Substitutions in a minibinder against a protein tyrosine phosphatase

The starting design is a 92-residue helical minibinder that lays its second and third helices against a protein tyrosine phosphatase. All structures and outcomes here are computed, with no assay behind them.

Target sequence: MYSVMFVCHGNICRSPMAEFIFRDAVKKAGRTGEFFVASSAVSDEEIFGGVGNPVYPPARAVLKAHGISCEGKRAALLRFSDAEKYDLFACMDESNLRSAKRILGAAGAEKCKKLLSFAGGGDVSDPWYTRDFERAYEDICRGIEGLLKTL

Starting binder: MSIEEEIEELLREVLRFAKDFMRRNGGSKSEWRDYAKLERKLRFWEKHGVSEEHARFLLAQYKRFLENLARRFPGNPEIDELIRKAEEILNR

The predicted pose of the binder on its target:
Amino acid sequence: MYSVMFVCHGNICRSPMAEFIFRDAVKKAGRTGEFFVASSAVSDEEIFGGVGNPVYPPARAVLKAHGISCEGKRAALLRFSDAEKYDLFACMDESNLRSAKRILGAAGAEKCKKLLSFAGGGDVSDPWYTRDFERAYEDICRGIEGLLKTL
Amino acid sequence: MSIEEEIEELLREVLRFAKDFMRRNGGSKSEWRDYAKLERKLRFWEKHGVSEEHARFLLAQYKRFLENLARRFPGNPEIDELIRKAEEILNR
């Protein structure tokens, strides 16, 4: 079984979208039993009193428009101990990559890559600032398609 | 008044209350950290504006913050009233 952790800043937009798009893609390909998937944040910005915020509504809406549910997902913090538990940490942008490497330590850092490194490079832009959740969805899909070809 | 304006006014009221309350009663490090997060989010809104959906998302976060305070200070009528106001708007 191959374990993938998607990582962004707050775990309410990009990385939850990636988690659920990945889960949906492997299900549609008949490969569900081959993978374990999760997502987490490099910052506790969206975690209050130990409880994470739900997926940001525009991100949830884009997923729903494509038939994908993210019901029950709450922001979770990336932990040092995750380094042993996952095979890949797929980060949304360069800043997320640097932060994930710092959090996970030397062994975990070797498992960190940008998601779009599987699709020609670049970053998944933060739709919190761009307001373009459809573009984030599309970029994430390209990255996941490329990733799955390697697995 | 738009629902966004109602929310904004309530968020300001929550911040003013929480700052004063935590100064008087000794806010925890975690509570002050969460307060700072909430304050930054309102400052972002003031500079850039937000959609109704974003405004509701922020109000829900403020409500959770108040609920955490209520657990440390149970039965406080000012905290309970602010939670009630937030719930009323979120249920519209």

The site is mostly a target loop running from D44 to Y56. On binder helix 2, R33, K37 and K41 form salt bridges with target D44 and E46, while D34 and L38 lie against target F48, and F44 reaches target Y129. On helix 3, binder E53, H54 and F57 cover the region around target Y56 and P57, and binder Q61 and R64 meet target N53.

The first variant changes E to I at position 53. Taken on its own, this substitution is predicted to favor binding. The glutamate rests against target P57, whereas isoleucine reaches both P57 and P58. Proline rings offer a nonpolar surface with no charge to complement a carboxylate, so a hydrocarbon side chain probably suits them better. This becomes the working design, the best so far, on which later variants are built and against which they are judged.

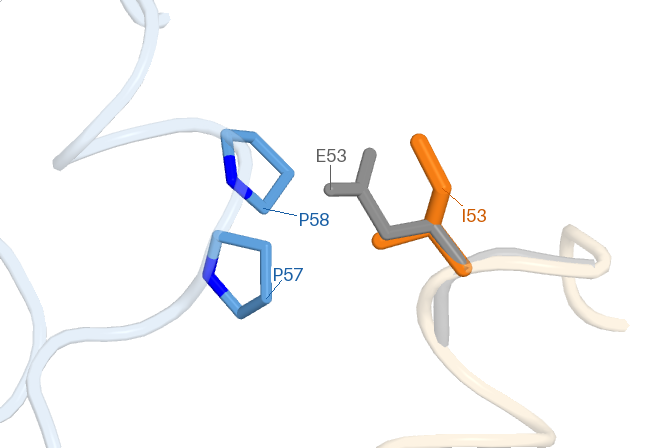
E to I at position 53, with the old side chain in gray, the new one in orange and target P57 and P58 in blue. Here and below, any dashes link polar atoms that lie close in one sampled model; the text goes by what most predictions agree on, which may be fewer bonds.

The next variant combines K to I at position 37, R to N at position 40 and R to F at position 64. Its predicted affinity drops sharply, and it cannot be placed reliably on the target. Binder K37 normally pairs with target D44, hydrogen bonds to the backbone of D44 and I47, and lies along E45 and F48. Isoleucine cannot supply those polar interactions, which makes it a suspect. Binder R40 has no stable contact, but R64 also gives up a hydrogen bond to target N53, so the cause is not isolated.

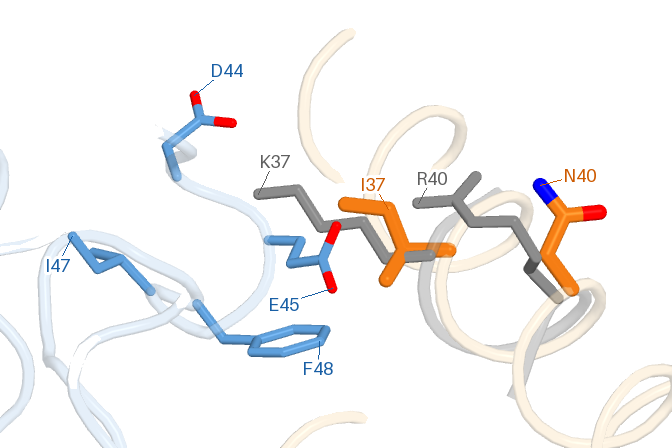
K to I at position 37 and R to N at position 40, with target D44, E45, I47 and F48.

With I to V at position 53, the binder is modelled as about as sticky as before. Valine still touches target P57 and P58, and binder K41 picks up a contact with target F48. A smaller branched side chain seems sufficient for the prolines, but with no clear gain, I53 stays.

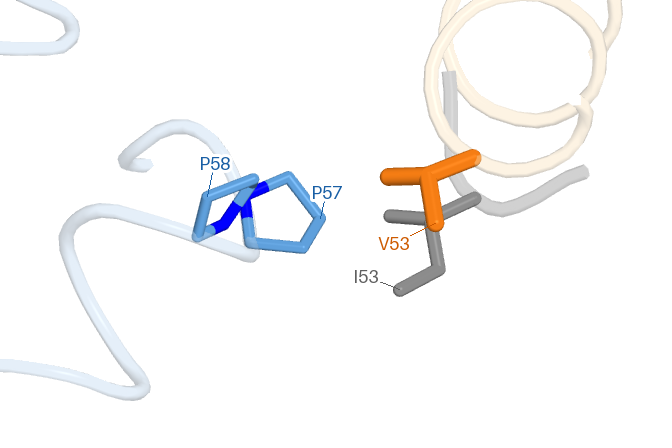
I to V at position 53, with target P57 and P58.

The binder carrying H to N at position 48 is computed to bind comparably to the working design. Neither side chain at this helix 2 position holds a contact with the target, which fits the neutral result. The histidine is kept.

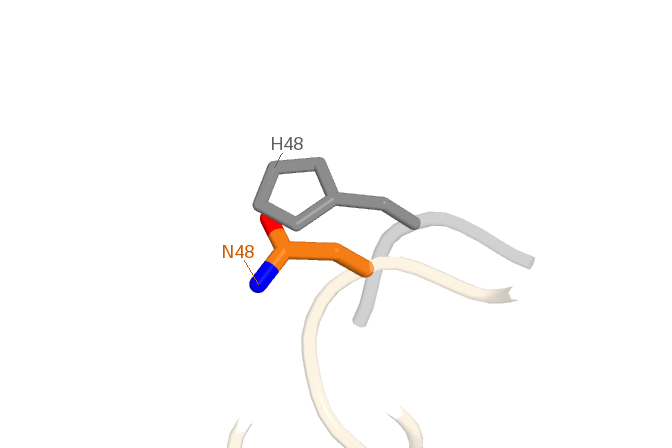
H to N at position 48, with no target residue near enough to draw.

After H to F at position 54 together with R to S at position 64, predicted binding moves downward. Phenylalanine still lies against target Y56 and W128 but cannot make the histidine's hydrogen bond to Y56. The short serine loses the arginine's hydrogen bond and packing with target N53. Either loss could be responsible, and neither substitution is kept.

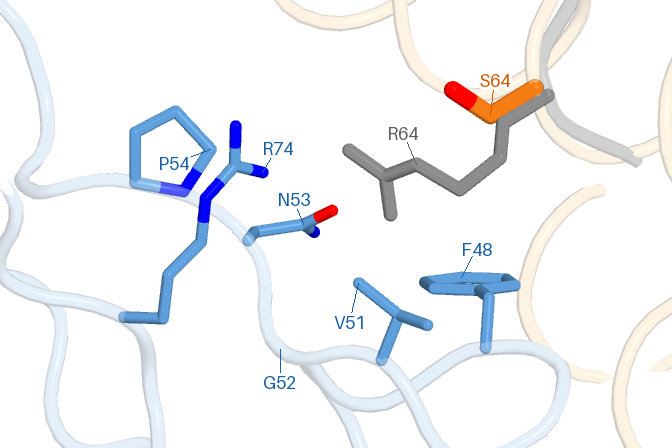
R to S at position 64, with target F48, V51, G52, N53, P54 and R74.

Once D to I at position 34 is paired with R to N at position 40, binding is expected to fall far below that of the working design, and no dependable bound arrangement emerges. Binder D34 normally sits against target F48 and hydrogen bonds to the backbone of target G49. Isoleucine cannot make that bond, which looks the likelier problem, although an indirect role for binder R40 remains possible.

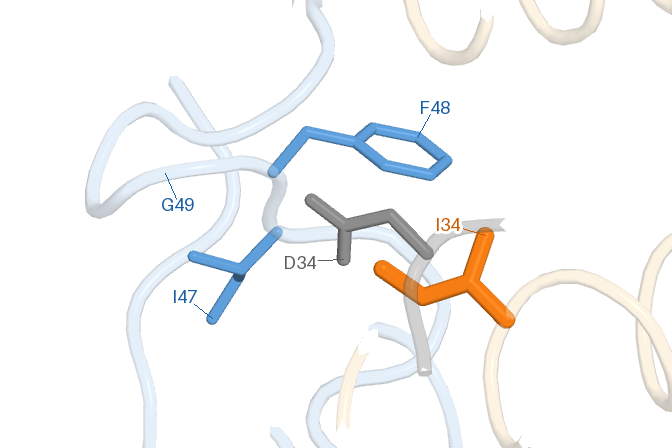
D to I at position 34, with target I47, F48 and G49.

By itself, K to R at position 19 appears neutral for predicted binding. The position is on helix 1, neither residue engages the target steadily, and the charge is conserved. The working design is unchanged.

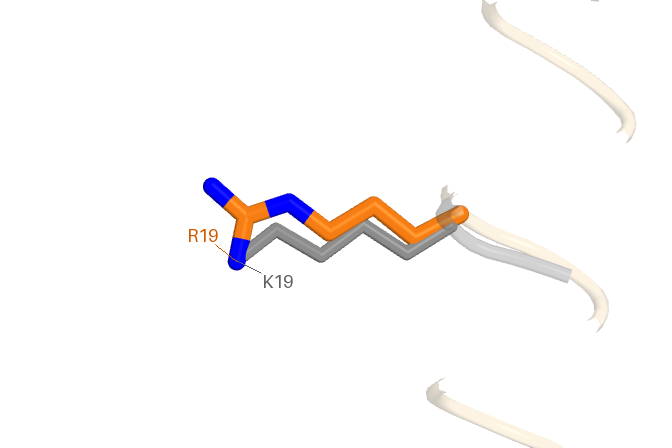
K to R at position 19, with no target residue within drawing range.

For K to R at position 41, computed affinity decreases. The lysine forms a salt bridge with target E46. Arginine keeps it and adds a salt bridge and backbone hydrogen bond to target E45, along with packing against E45 and F48. These contacts do not explain the decline, a useful warning that a busier interface need not be a better one. K41 stays.

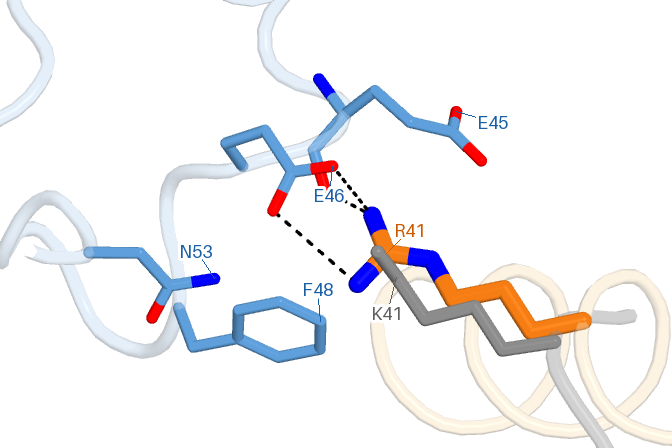
K to R at position 41, with target E45, E46, F48 and N53.

Combining R to K at position 12, R to K at position 33 and K to R at position 37 makes the modelled binder much less sticky. Position 12 has no lasting target contact, and the new residues at 33 and 37 retain their predecessors' interactions, including the salt bridges to target D44. What disappears is the hydrogen bond from binder D34 to the target G49 backbone. Perhaps the bulkier arginine at 37 disturbs the fit a helical turn away, though no single substitution can be blamed. All are discarded.

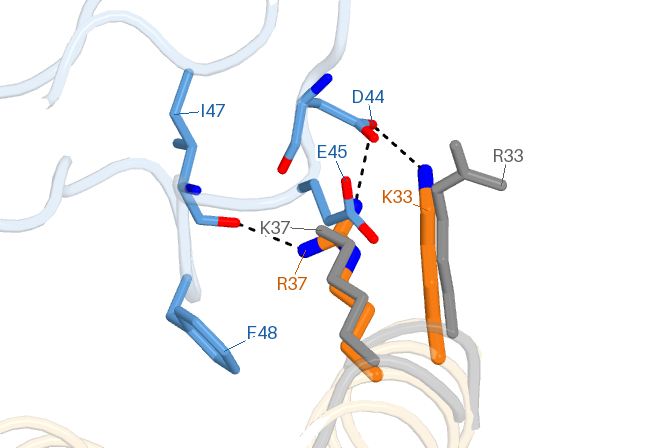
K to R at position 37 and R to K at position 33, with target D44, E45, I47 and F48.

A variant with K to I at position 37, Q to R at position 61 and N to M at position 68 compares very unfavorably with the working design in computed binding. Its placement is too uncertain to read new contacts. Beforehand, binder Q61 rests on target N53, and N68 only grazes target F48 and G49. Both variants containing I37 fare badly, which suggests that the lysine's polar interactions matter, although each carries other changes.

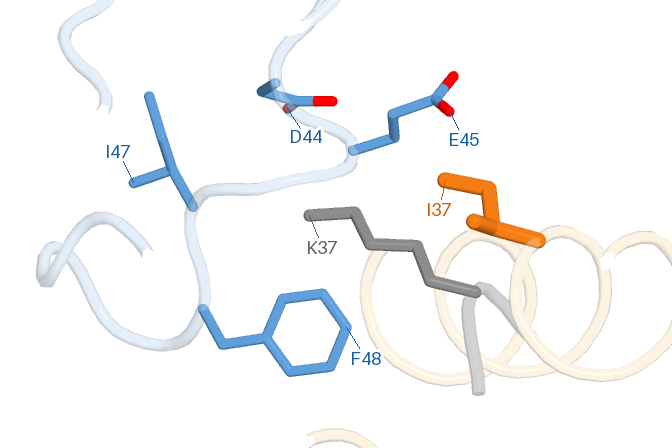
K to I at position 37, with target D44, E45, I47 and F48.

Following M to L at position 22 and Q to V at position 61, predicted binding moves upward. Position 22, on helix 1, has no regular contact before or after. At 61, the glutamine's contact with target N53 gives way to valine against target F48, and binder K41 now touches that ring too. A compact nonpolar side chain beside an aromatic ring is a plausible source of the gain, though the leucine may contribute. Both substitutions join I53 in the working design.

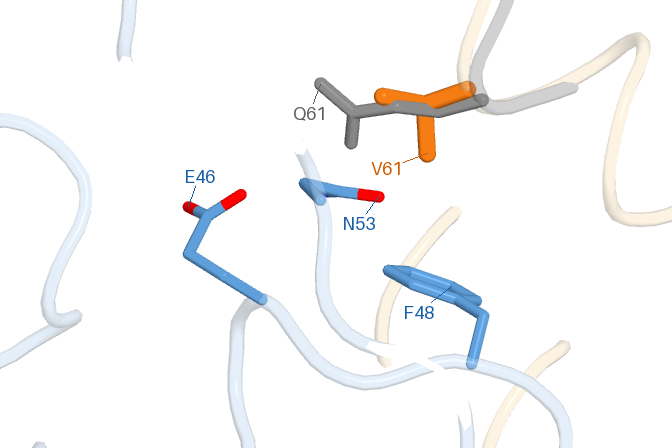
Q to V at position 61, with target E46, F48 and N53.

With F to Q at position 57 and R to W at position 64, binding is expected to decrease greatly, and the complex has no trustworthy arrangement. Binder F57 spans target I12, Y56 and P57, a largely nonpolar patch that a flexible amide would probably cover poorly. The arginine's hydrogen bond to target N53 is removed at the same time, so the effects cannot be separated. The variant is dropped.

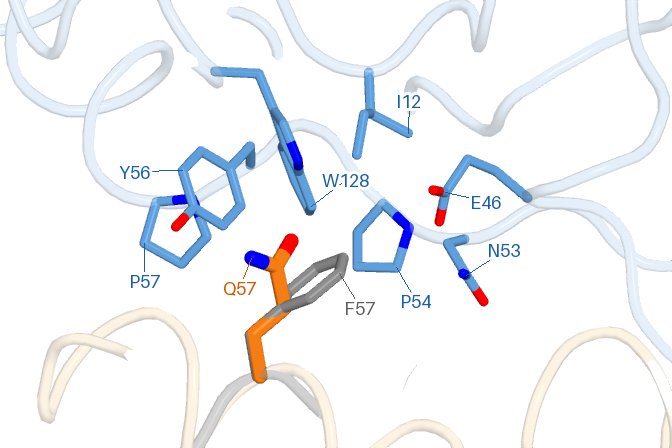
F to Q at position 57, overlaid on the earlier design's pose, with target I12, E46, N53, P54, Y56, P57 and W128.

Taken alone, D to N at position 34 is predicted to disfavor binding strongly. Asparagine still lies against target F48, but the hydrogen bond to the target G49 backbone is gone, as is the contact between binder K41 and target F48. Since the side chains are nearly the same size, the carboxylate itself probably matters, being a better acceptor for a backbone NH than a neutral amide is. That reading also fits the earlier isoleucine here. D34 stays.

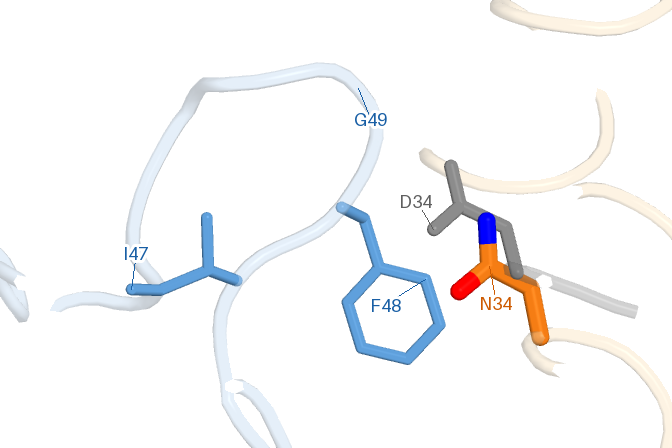
D to N at position 34, with target I47, F48 and G49.

In the variant with I to V at position 3 and K to R at position 29, computed affinity is maintained. These are conservative changes on helices 1 and 2, without persistent target contacts before or after. Neither is carried forward.

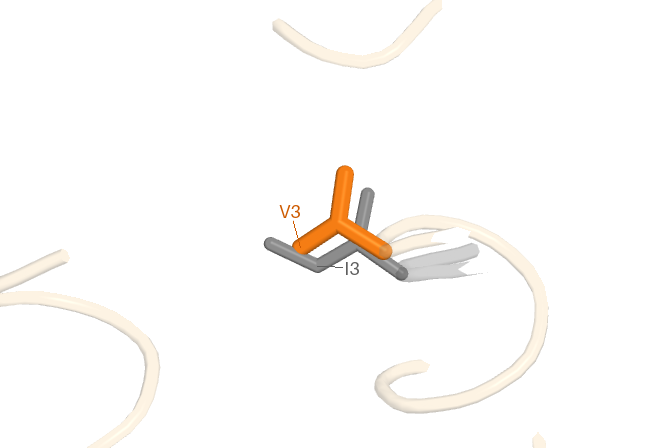
I to V at position 3, with no target residue close enough to show.

Together, E to K at position 8, I to E at position 53 and R to W at position 64 leave the binder far less sticky in the prediction. Position 8 does not engage the target. Glutamate at 53 only brushes target P58, giving up the isoleucine's fit against the prolines. Tryptophan trades the contacts with target N53 for packing against V51 and a hydrogen bond to the F48 backbone. The first variant suggests that losing I53 explains some of the damage, but the bulky tryptophan may add to it. None of these is kept.

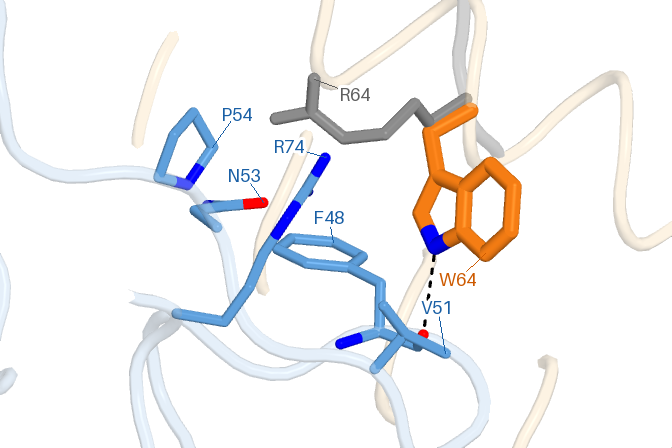
R to W at position 64, with target F48, V51, N53, P54 and R74.

The binder carrying L to F at position 11, W to E at position 45 and R to F at position 64 is computed to bind better than the working design. Positions 11 and 45 hold no target contact in either form. Arginine at 64 hydrogen bonds to target N53 but sits near the like charge of target R74. Phenylalanine instead lies against target F48 and V51, while binder V61 gains a contact with target N53 and binder K41 loses its contact with F48.

Relieving repulsion while covering nonpolar surface is a reasonable explanation, although the other substitutions could act through the fold. Removing the charge is no guarantee, given the serine and tryptophan variants, and the earlier poor result with F64 probably reflects its companions at 37 and 40. All three substitutions enter the working design.

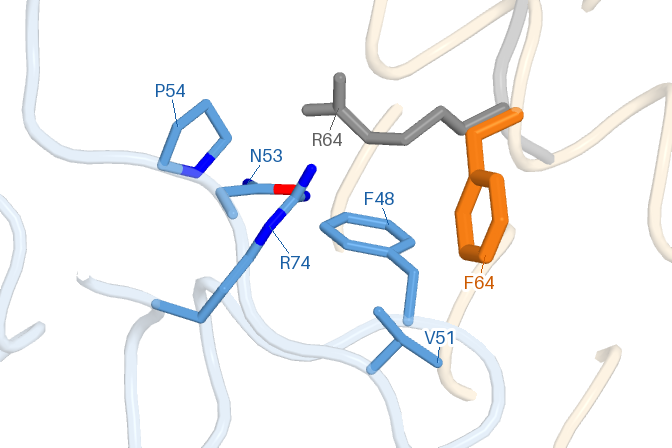
R to F at position 64, with target F48, V51, N53, P54 and R74.

After I to E at position 53 and V to Q at position 61, modelled binding moves steeply downward. Both restore starting residues. Glutamate still reaches target P57 and P58, while glutamine keeps target N53 but loses F48. The shares cannot be separated, but the result suggests that nonpolar character matters here beyond simply touching the target. I53 and V61 stay.

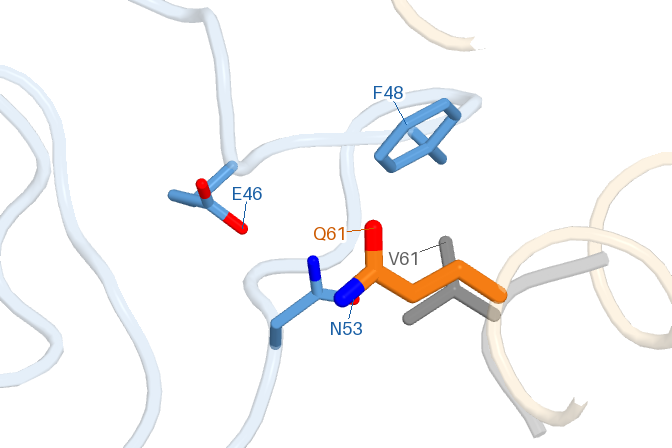
V to Q at position 61, with target E46, F48 and N53.

The best design overall therefore carries F11, L22, E45, I53, V61 and F64. It is predicted to bind far better than the start, with a confidently modelled interface.

Final binder: MSIEEEIEELFREVLRFAKDFLRRNGGSKSEWRDYAKLERKLRFEEKHGVSEIHARFLLAVYKFFLENLARRFPGNPEIDELIRKAEEILNR

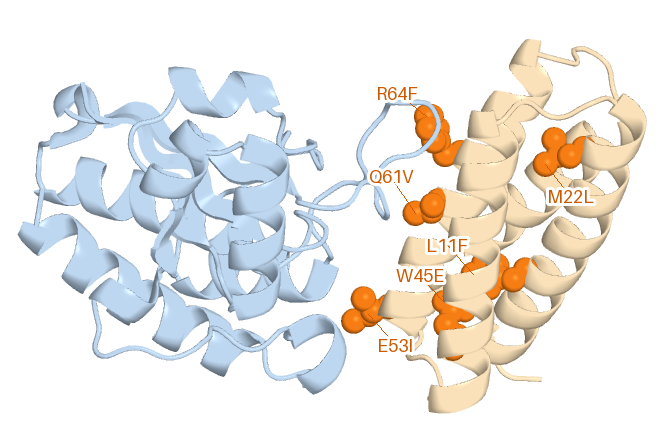
The whole final complex, with the target in pale blue, the binder in pale orange and side chains that differ from the start as orange spheres.

For this target, the predictions favor precise polar chemistry on binder helix 2: aspartate at 34 for the target G49 backbone, lysine at 37 for target D44 and the nearby backbone, and lysine at 41 for target E46. Binder R33 adds a salt bridge, while L38 and F44 provide packing that no variant tests. Even conservative swaps are best avoided here, with direct evidence at 34 and 41 and evidence only from combined substitutions at 33 and 37.

On helix 3, the predictions favor mostly nonpolar side chains: isoleucine or valine at 53 for the target prolines and, judging from combined changes, phenylalanine at 57 for target I12, Y56 and P57, valine at 61 for target F48, and phenylalanine at 64 for target F48 and V51. Histidine at 54 is worth keeping for its hydrogen bond to target Y56. They argue against glutamate at 53 and, less directly, against glutamine at 57 or 61 and serine, tryptophan or a positive charge at 64.